# Side-chain swaps in a minibinder against an L,D-transpeptidase family protein

The target is a murein L,D-transpeptidase catalytic domain family protein from Gammaproteobacteria.

Target sequence: MIDYGKPSSQKRFWVIDAAKRKVLFASYVSHGKNSGALYARNFSNVVNSHQTSIGIFRAAETYYGKHGYSLRLDGLSKGINDNARRRAIVIHGATYAHPSVIAKTGQLGRSWGCPALPSYLSKKVINTIKNGTYIYAFA

Starting binder: LKYSMSEIVKMVSDHPDDVILFKLMFKIVEESGSKAIEDILNDILDEVVKEYKKNGGKVSRAAGHRLAAKFMRRLLKELQKDEAEEKKKKQ

A model of the two together, with the target as the first chain:
Amino acid sequence: MIDYGKPSSQKRFWVIDAAKRKVLFASYVSHGKNSGALYARNFSNVVNSHQTSIGIFRAAETYYGKHGYSLRLDGLSKGINDNARRRAIVIHGATYAHPSVIAKTGQLGRSWGCPALPSYLSKKVINTIKNGTYIYAFA
Amino acid sequence: LKYSMSEIVKMVSDHPDDVILFKLMFKIVEESGSKAIEDILNDILDEVVKEYKKNGGKVSRAAGHRLAAKFMRRLLKELQKDEAEEKKKKQ
């Protein structure tokens, strides 16, 4: 789950194991630069908007690309996030998503719409949720 | 649970993504085996039924998303009380 209602300076990305009643991961996550600065407040499904989309996604396949190890997302909320694959919206690691950026600037670094995770955590998260896990992003 | 999954799905059936969200919420409660998490879902489902009746047999897409988000926030708080450091929701 991703709570974009929280500022990027707080942990707002969680992976939950319902059967174990445990939080497997708690992390910071970037939003798109045109969604806002500290807070993501504007969301879009539009190609090249540089805005984050909210709604329900399904995690799909992994690949190595320009951002390294990446997880493709399929948007399941028609009109809200269903351009995610076309827009190449992926979960990936990035150094601008490291908590040290918050200490320097007061906010997390921003993407062009992708949910970027700290690079030291991203591979473990991707490997846990790939191939069919649901992701709910909300504000 | 106070309501069956089929009852709730019928109320949100105009919005396929709400159907997915509420089915997922039922699955979470079932997998958890937790009375506390079940009670959270019952409170959310009471609100769904209230919206359905109040709006002439409709739950808007926005109301469905809002209530699903409310469940997710309460679920997280419940898991954090148990000193568990886990995230599984939407995995």

All structures and binding effects here are computed by a model rather than measured.

## Around target Arg21 and the Met1, Tyr136 and Phe138 patch

The first candidate carries S32D/Q91N, and computed binding goes down from the starting baseline. Binder Ser32 makes a backbone hydrogen bond to target Arg21. Asp32 trades it for a salt bridge, and binder Ser34 and Asp82 also engage that arginine, while position 91 stays off the target. These added polar contacts do not explain the decline.

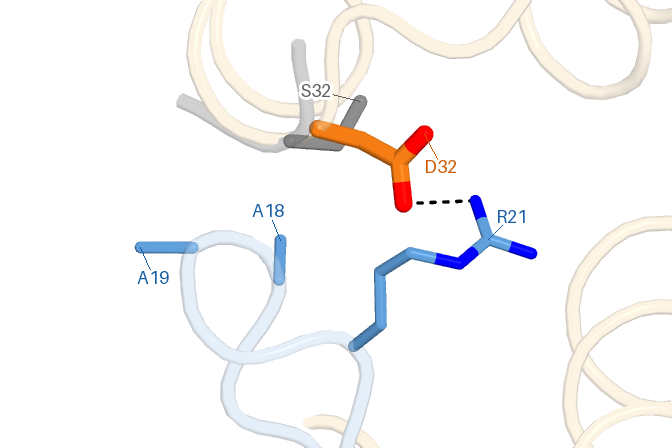
S32D near target Ala18, Ala19 and Arg21, with the old side chain gray, the new one orange and target residues blue. Dashes in these pictures mark polar contacts in a single prediction; the discussion ignores those that don't recur across predictions.

M72I/E86P is a poorer predicted binder. In binder helix 4, Ile72 touches target Met1, Tyr136 and Phe138 just as methionine does, but binder Ser32 loses its hydrogen bond. Pro86 lacks the backbone NH that a helix relies on, so either helix strain or isoleucine's branched shape could be responsible.

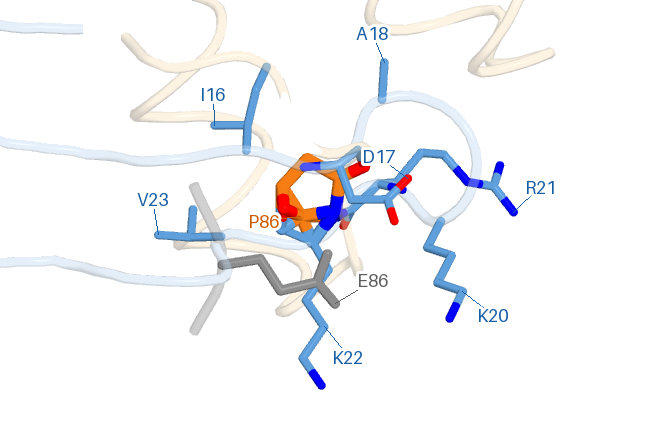
E86P near target Ile16, Lys22 and Val23, with the old binder laid onto the new pose.

With A84Q/K87I, computed binding stays about level. Neither helix 4 position holds a contact with the target before or after. Binder His65 gains a hydrogen bond to target Tyr136, with no evident benefit.

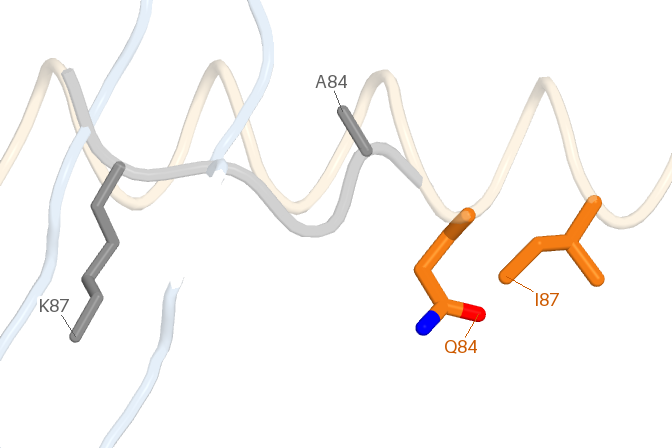
A84Q/K87I, with the old binder laid onto the new pose and no target residue close enough to draw.

M72F/K90N makes the modelled interaction stronger and becomes the baseline. Binder Phe72 keeps methionine's partners, target Met1, Tyr136 and Phe138, but offers a rigid, flat ring to a patch rich in aromatics. Position 90 makes no lasting contact, so the ring is the likelier cause, although the swaps are not tested apart.

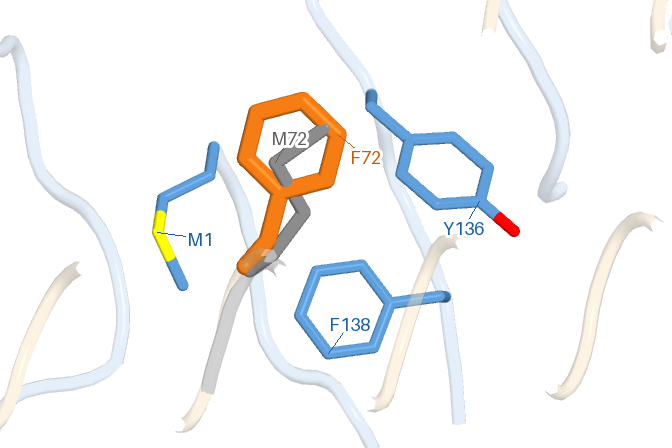
M72F beside target Met1, Tyr136 and Phe138.

I28F/R61Y is inferior by the score. In binder helix 2, Phe28 reaches target Ile16 as well as Ala18. In helix 4, Tyr61 still rests on target Ile80 but lacks arginine's hydrogen bond to the target Lys78 backbone. Either ring may fit awkwardly despite the added contact.

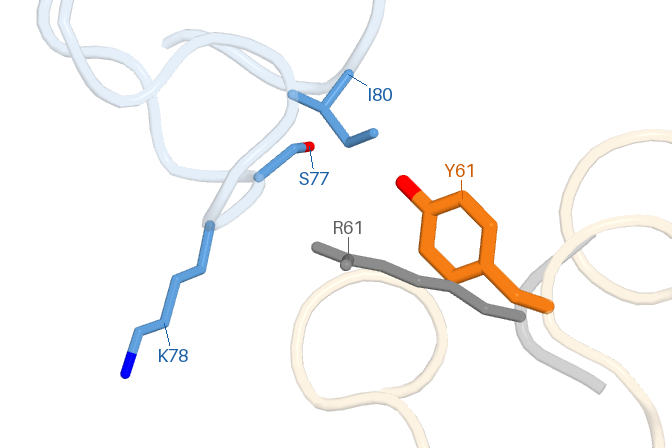
R61Y beside target Ser77, Lys78 and Ile80.

The pair I37R/D82T is expected to hurt. Ile37, in binder helix 3, lies against target Arg21, and an arginine in its place brings two positive charges together. Repulsion is a plausible cause, since binder position 82 has no stable contact in either form.

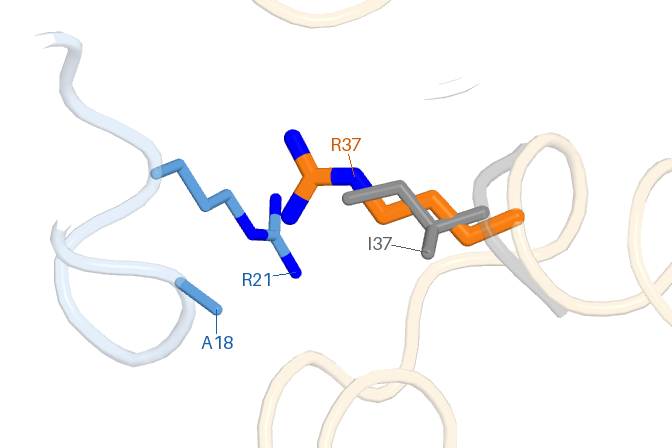
I37R near target Ala18 and Arg21.

## Along helix 4 and its neighbours

Computed binding goes down sharply with A69Q/L76S. Binder Leu76 covers target Met1 and Trp14, whereas the small, polar serine reaches only Met1, and binder Ile37 also parts from target Arg21. Lost hydrophobic burial probably matters, though Gln69 may also crowd target Phe138, where alanine needs little room.

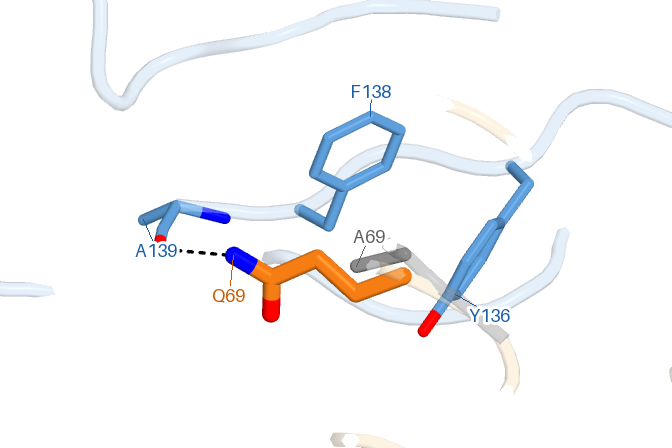
A69Q beside target Tyr136, Phe138 and Ala139.

D39N/E86D leaves the modelled interaction essentially unchanged. Binder position 39, in helix 3, does not engage the target. Shortening binder Glu86 removes only a glancing contact with target Lys22, which seems to contribute little here.

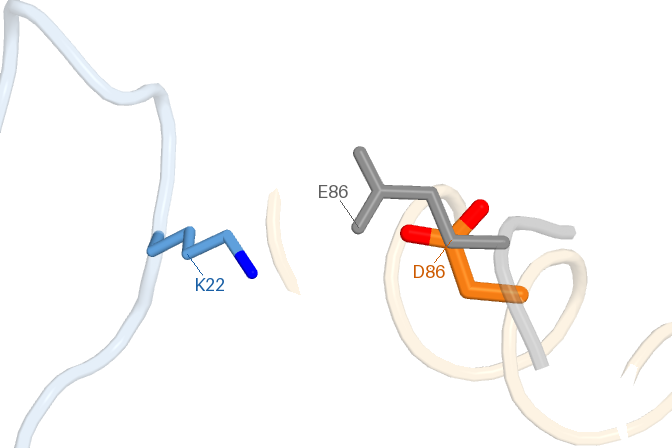
E86D near target Lys22.

The double charge reversal D82R/E83K roughly ties with the baseline by the score. Binder Arg82 settles against target Arg21 despite their like charges, binder Ile37 loses that contact, and Lys83 gives up a faint touch on target Val23. The new packing may offset the repulsion.

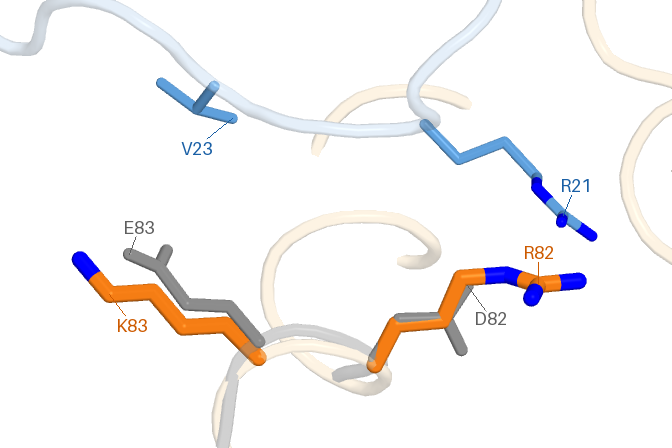
D82R/E83K near target Arg21 and Val23.

R61G/R73E gives a poorer predicted binder. Binder Arg73 forms a salt bridge with target Asp3 and a hydrogen bond to the target Ala139 backbone. Glutamate loses both and puts a negative charge beside Asp3. Gly61 drops its contacts with target Lys78 and Ile80, and binder Phe72 leaves target Phe138, so several losses could share the blame.

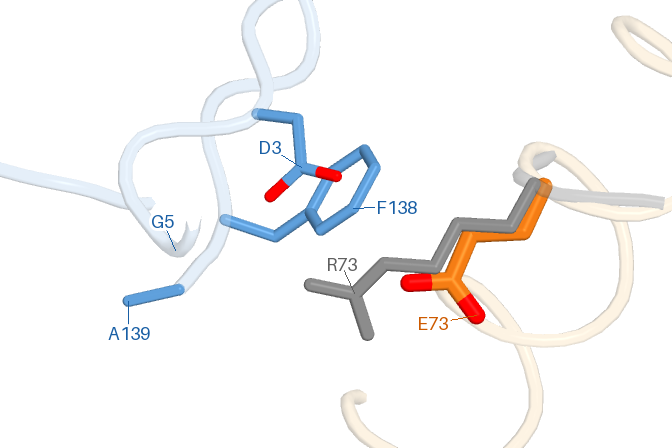
R73E among target Asp3, Gly5, Phe138 and Ala139.

The modelled interaction gets weaker with R61Q/H65T. Binder Gln61 only grazes target Ile80 and makes no bond to Lys78, while binder Asp17 loses its hydrogen bond to target Ser77. Thr65 retains the backbone hydrogen bond to target Tyr136, but its branched side chain may suit this helical site less well than histidine.

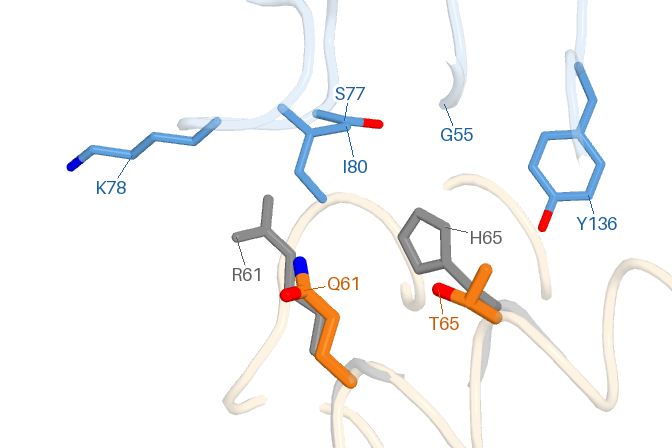
R61Q/H65T near target Ser77, Lys78, Ile80 and Tyr136.

## Position 72 and the surrounding helices

I28R/F72H is expected neither to help nor to hurt. Binder Arg28 still lies against target Ala18, perhaps using its hydrocarbon stem. His72 keeps target Met1, Tyr136 and Phe138 as partners, suggesting that a more polar ring can stand in for phenylalanine.

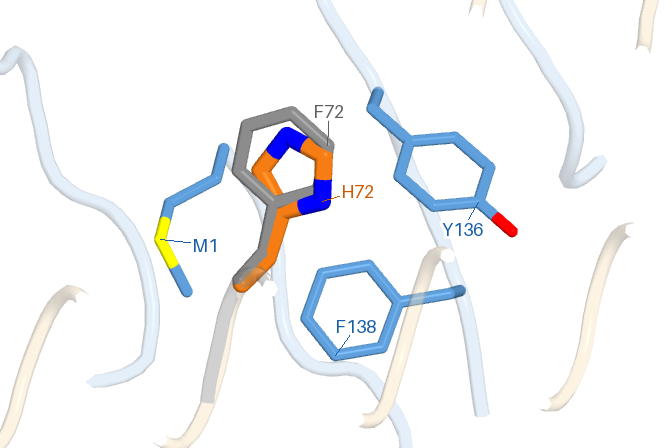
F72H beside target Met1, Tyr136 and Phe138.

For I20M/F72L, computed binding goes down. Met20, in binder helix 2, adds target Ile56 to its contacts with target Leu76 and Tyr134, and Leu72 keeps phenylalanine's partners. However, binder Asp17 loses its bond to target Ser77, and binder Ala68 leaves target Tyr136. A preference for a ring would fit every swap at position 72, though Met20 may contribute here.

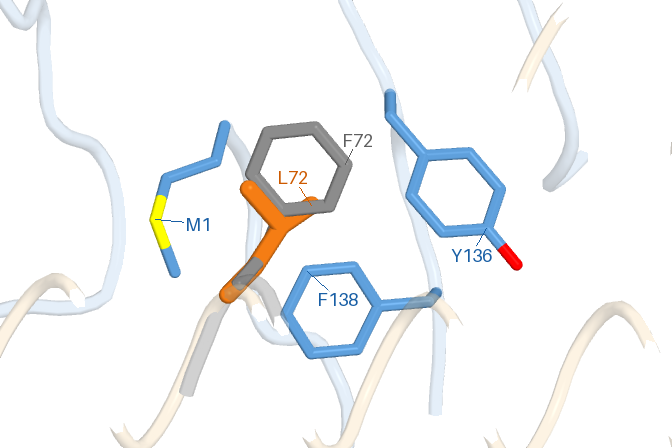
F72L beside target Met1, Tyr136 and Phe138.

D39N/E78Q is superior by the score, and both swaps join the baseline. Each turns a binder acid into a neutral amide, in helices 3 and 4 respectively. Neither position holds on to the target before or after, so their contacts do not explain the gain.

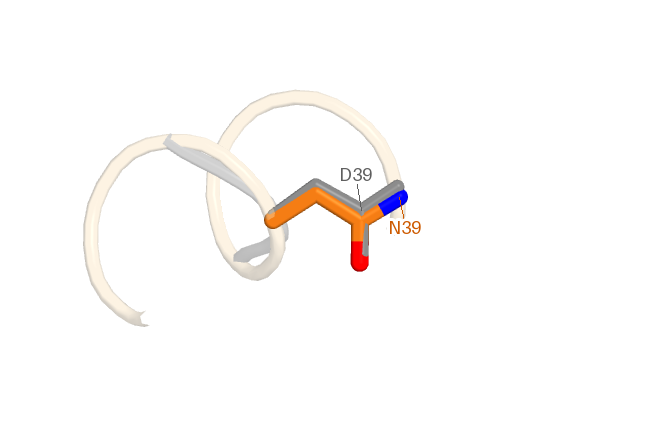
D39N, with no target residue close enough to draw.

## The target's strands and the loop around Ile80

H65W/L79W is a far poorer predicted binder. Binder Trp65 spreads over target Ile54, Gly55, Ser77 and Ile80. Binder Leu79 sits against target Ile16, Arg21 and Val23, whereas tryptophan loses Val23 and extends to Asp17, Ala18 and Lys22. Binder Ser32 and Ile37 no longer rest on Arg21, and binder Glu86 loses a salt bridge to Lys22. The bulky rings appear to disturb the surrounding fit.

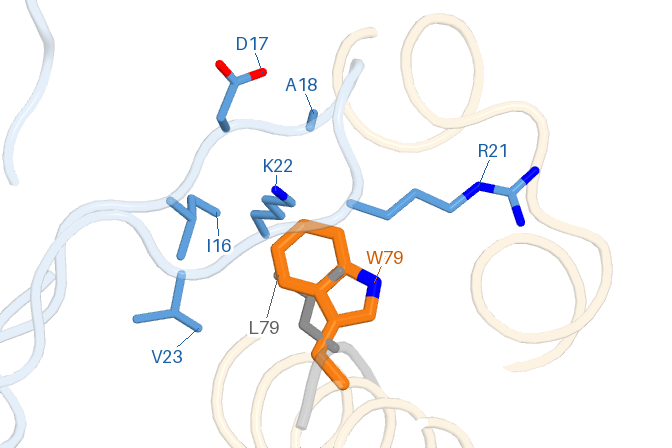
L79W among target Ile16, Ala18, Arg21, Lys22 and Val23.

Computed binding holds steady with G33Q/R61Q. Binder loop position 33 only brushes target Arg21 in either form. Gln61 stays against target Ile80 without arginine's hydrogen bond to Lys78, which suggests that this bond is dispensable.

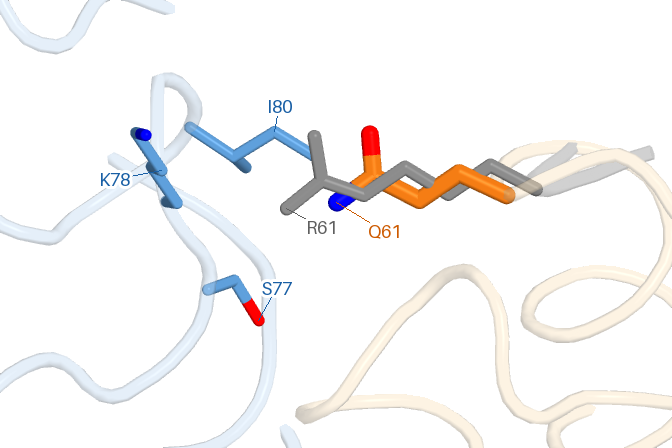
R61Q beside target Ser77, Lys78 and Ile80.

With L76F/L79Y, the modelled interaction gets much weaker. Both binder rings keep the leucines' partners, with Phe76 adding target Val23 and Tyr79 adding target Lys22. Yet binder Ser32 loses its hydrogen bond to target Arg21, and binder Glu86 its salt bridge to Lys22. These strands seem to fit leucine better than larger aromatics.

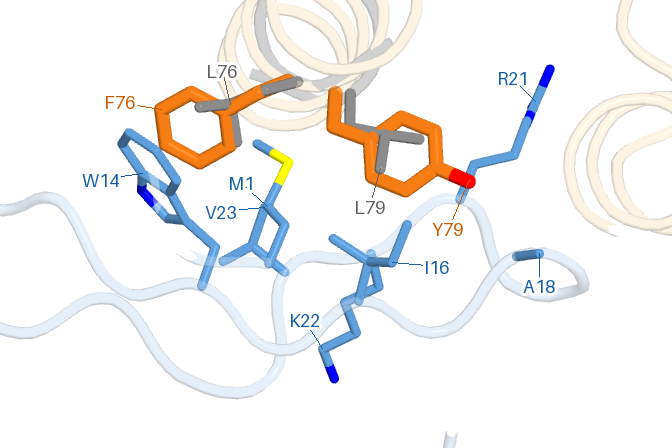
L76F/L79Y against target Met1, Trp14, Ile16, Arg21, Lys22 and Val23.

S34E/R73L is expected to hurt greatly. The binder cannot be placed reliably on the target, so its new contacts are unknown. Leucine could not supply binder Arg73's salt bridge to target Asp3 or its hydrogen bond to Ala139. That is a likely cause, as binder Ser34 only skims target Arg21, but an effect of Glu34 cannot be excluded.

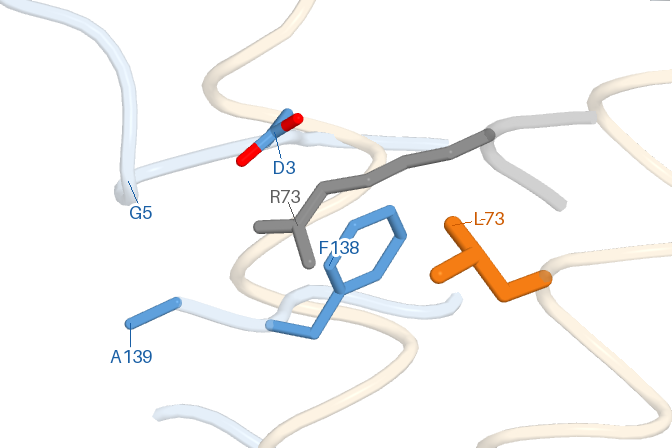
R73L near target Asp3, Phe138 and Ala139, with the variant laid onto the earlier design's pose.

D18L/R61Q makes computed binding go up and becomes the baseline. Position 18, in binder helix 2, stays off the target, and Gln61 keeps only the contact with target Ile80. Binder His65 gains packing and a further hydrogen bond with target Tyr136, and binder Glu83 bonds to the target Val23 backbone, while binder Ile37 leaves Arg21. Since R61Q brings no gain in its other pairings, Leu18 may help indirectly.

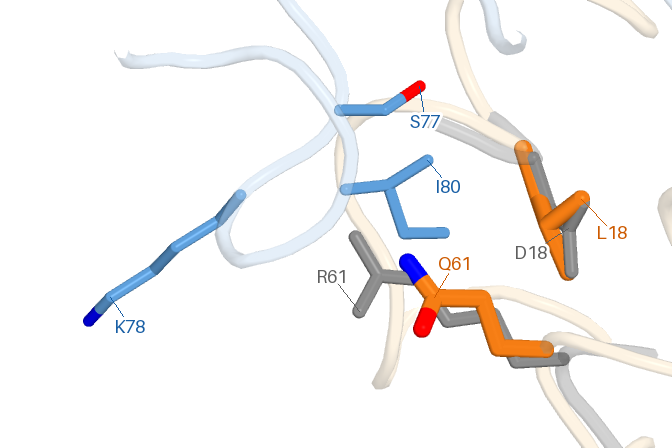
D18L/R61Q, shown with target Ser77, Lys78 and Ile80.

## The whole interface

The best design carries D18L/D39N/R61Q/M72F/E78Q/K90N and is a far better predicted binder than the start, with a confidently modelled interface.

Final binder: LKYSMSEIVKMVSDHPDLVILFKLMFKIVEESGSKAIENILNDILDEVVKEYKKNGGKVSQAAGHRLAAKFFRRLLKQLQKDEAEEKKKNQ

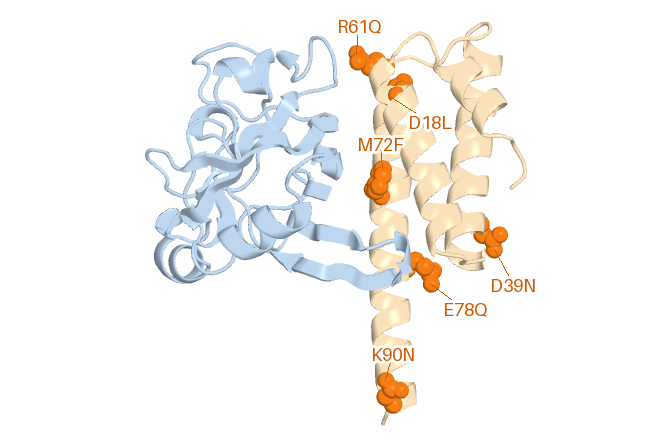
The final complex, with the target pale blue, the binder pale orange and side chains that differ from the start as orange spheres.

The predictions favor a closely fitted hydrophobic face on binder helix 4. That means a ring at position 72 against target Met1, Tyr136 and Phe138, and leucines at 76 and 79 over target Met1, Trp14, Ile16 and Val23. They also favor keeping binder Arg73 opposite target Asp3, His65 by target Tyr136 and a small Ala69, while either glutamine or arginine serves at 61. On helix 2, binder Asp17 bonds to target Ser77, and binder Ile20, Leu21 and Leu24 add nonpolar packing.

The poorer predicted binders suggest what to avoid: bulky aromatics at 76 and 79, a small polar residue at 76, loss of the positive charge at 73, arginine at 37 and proline within helix 4. Because the swaps come in pairs, each of these single-position preferences remains an inference.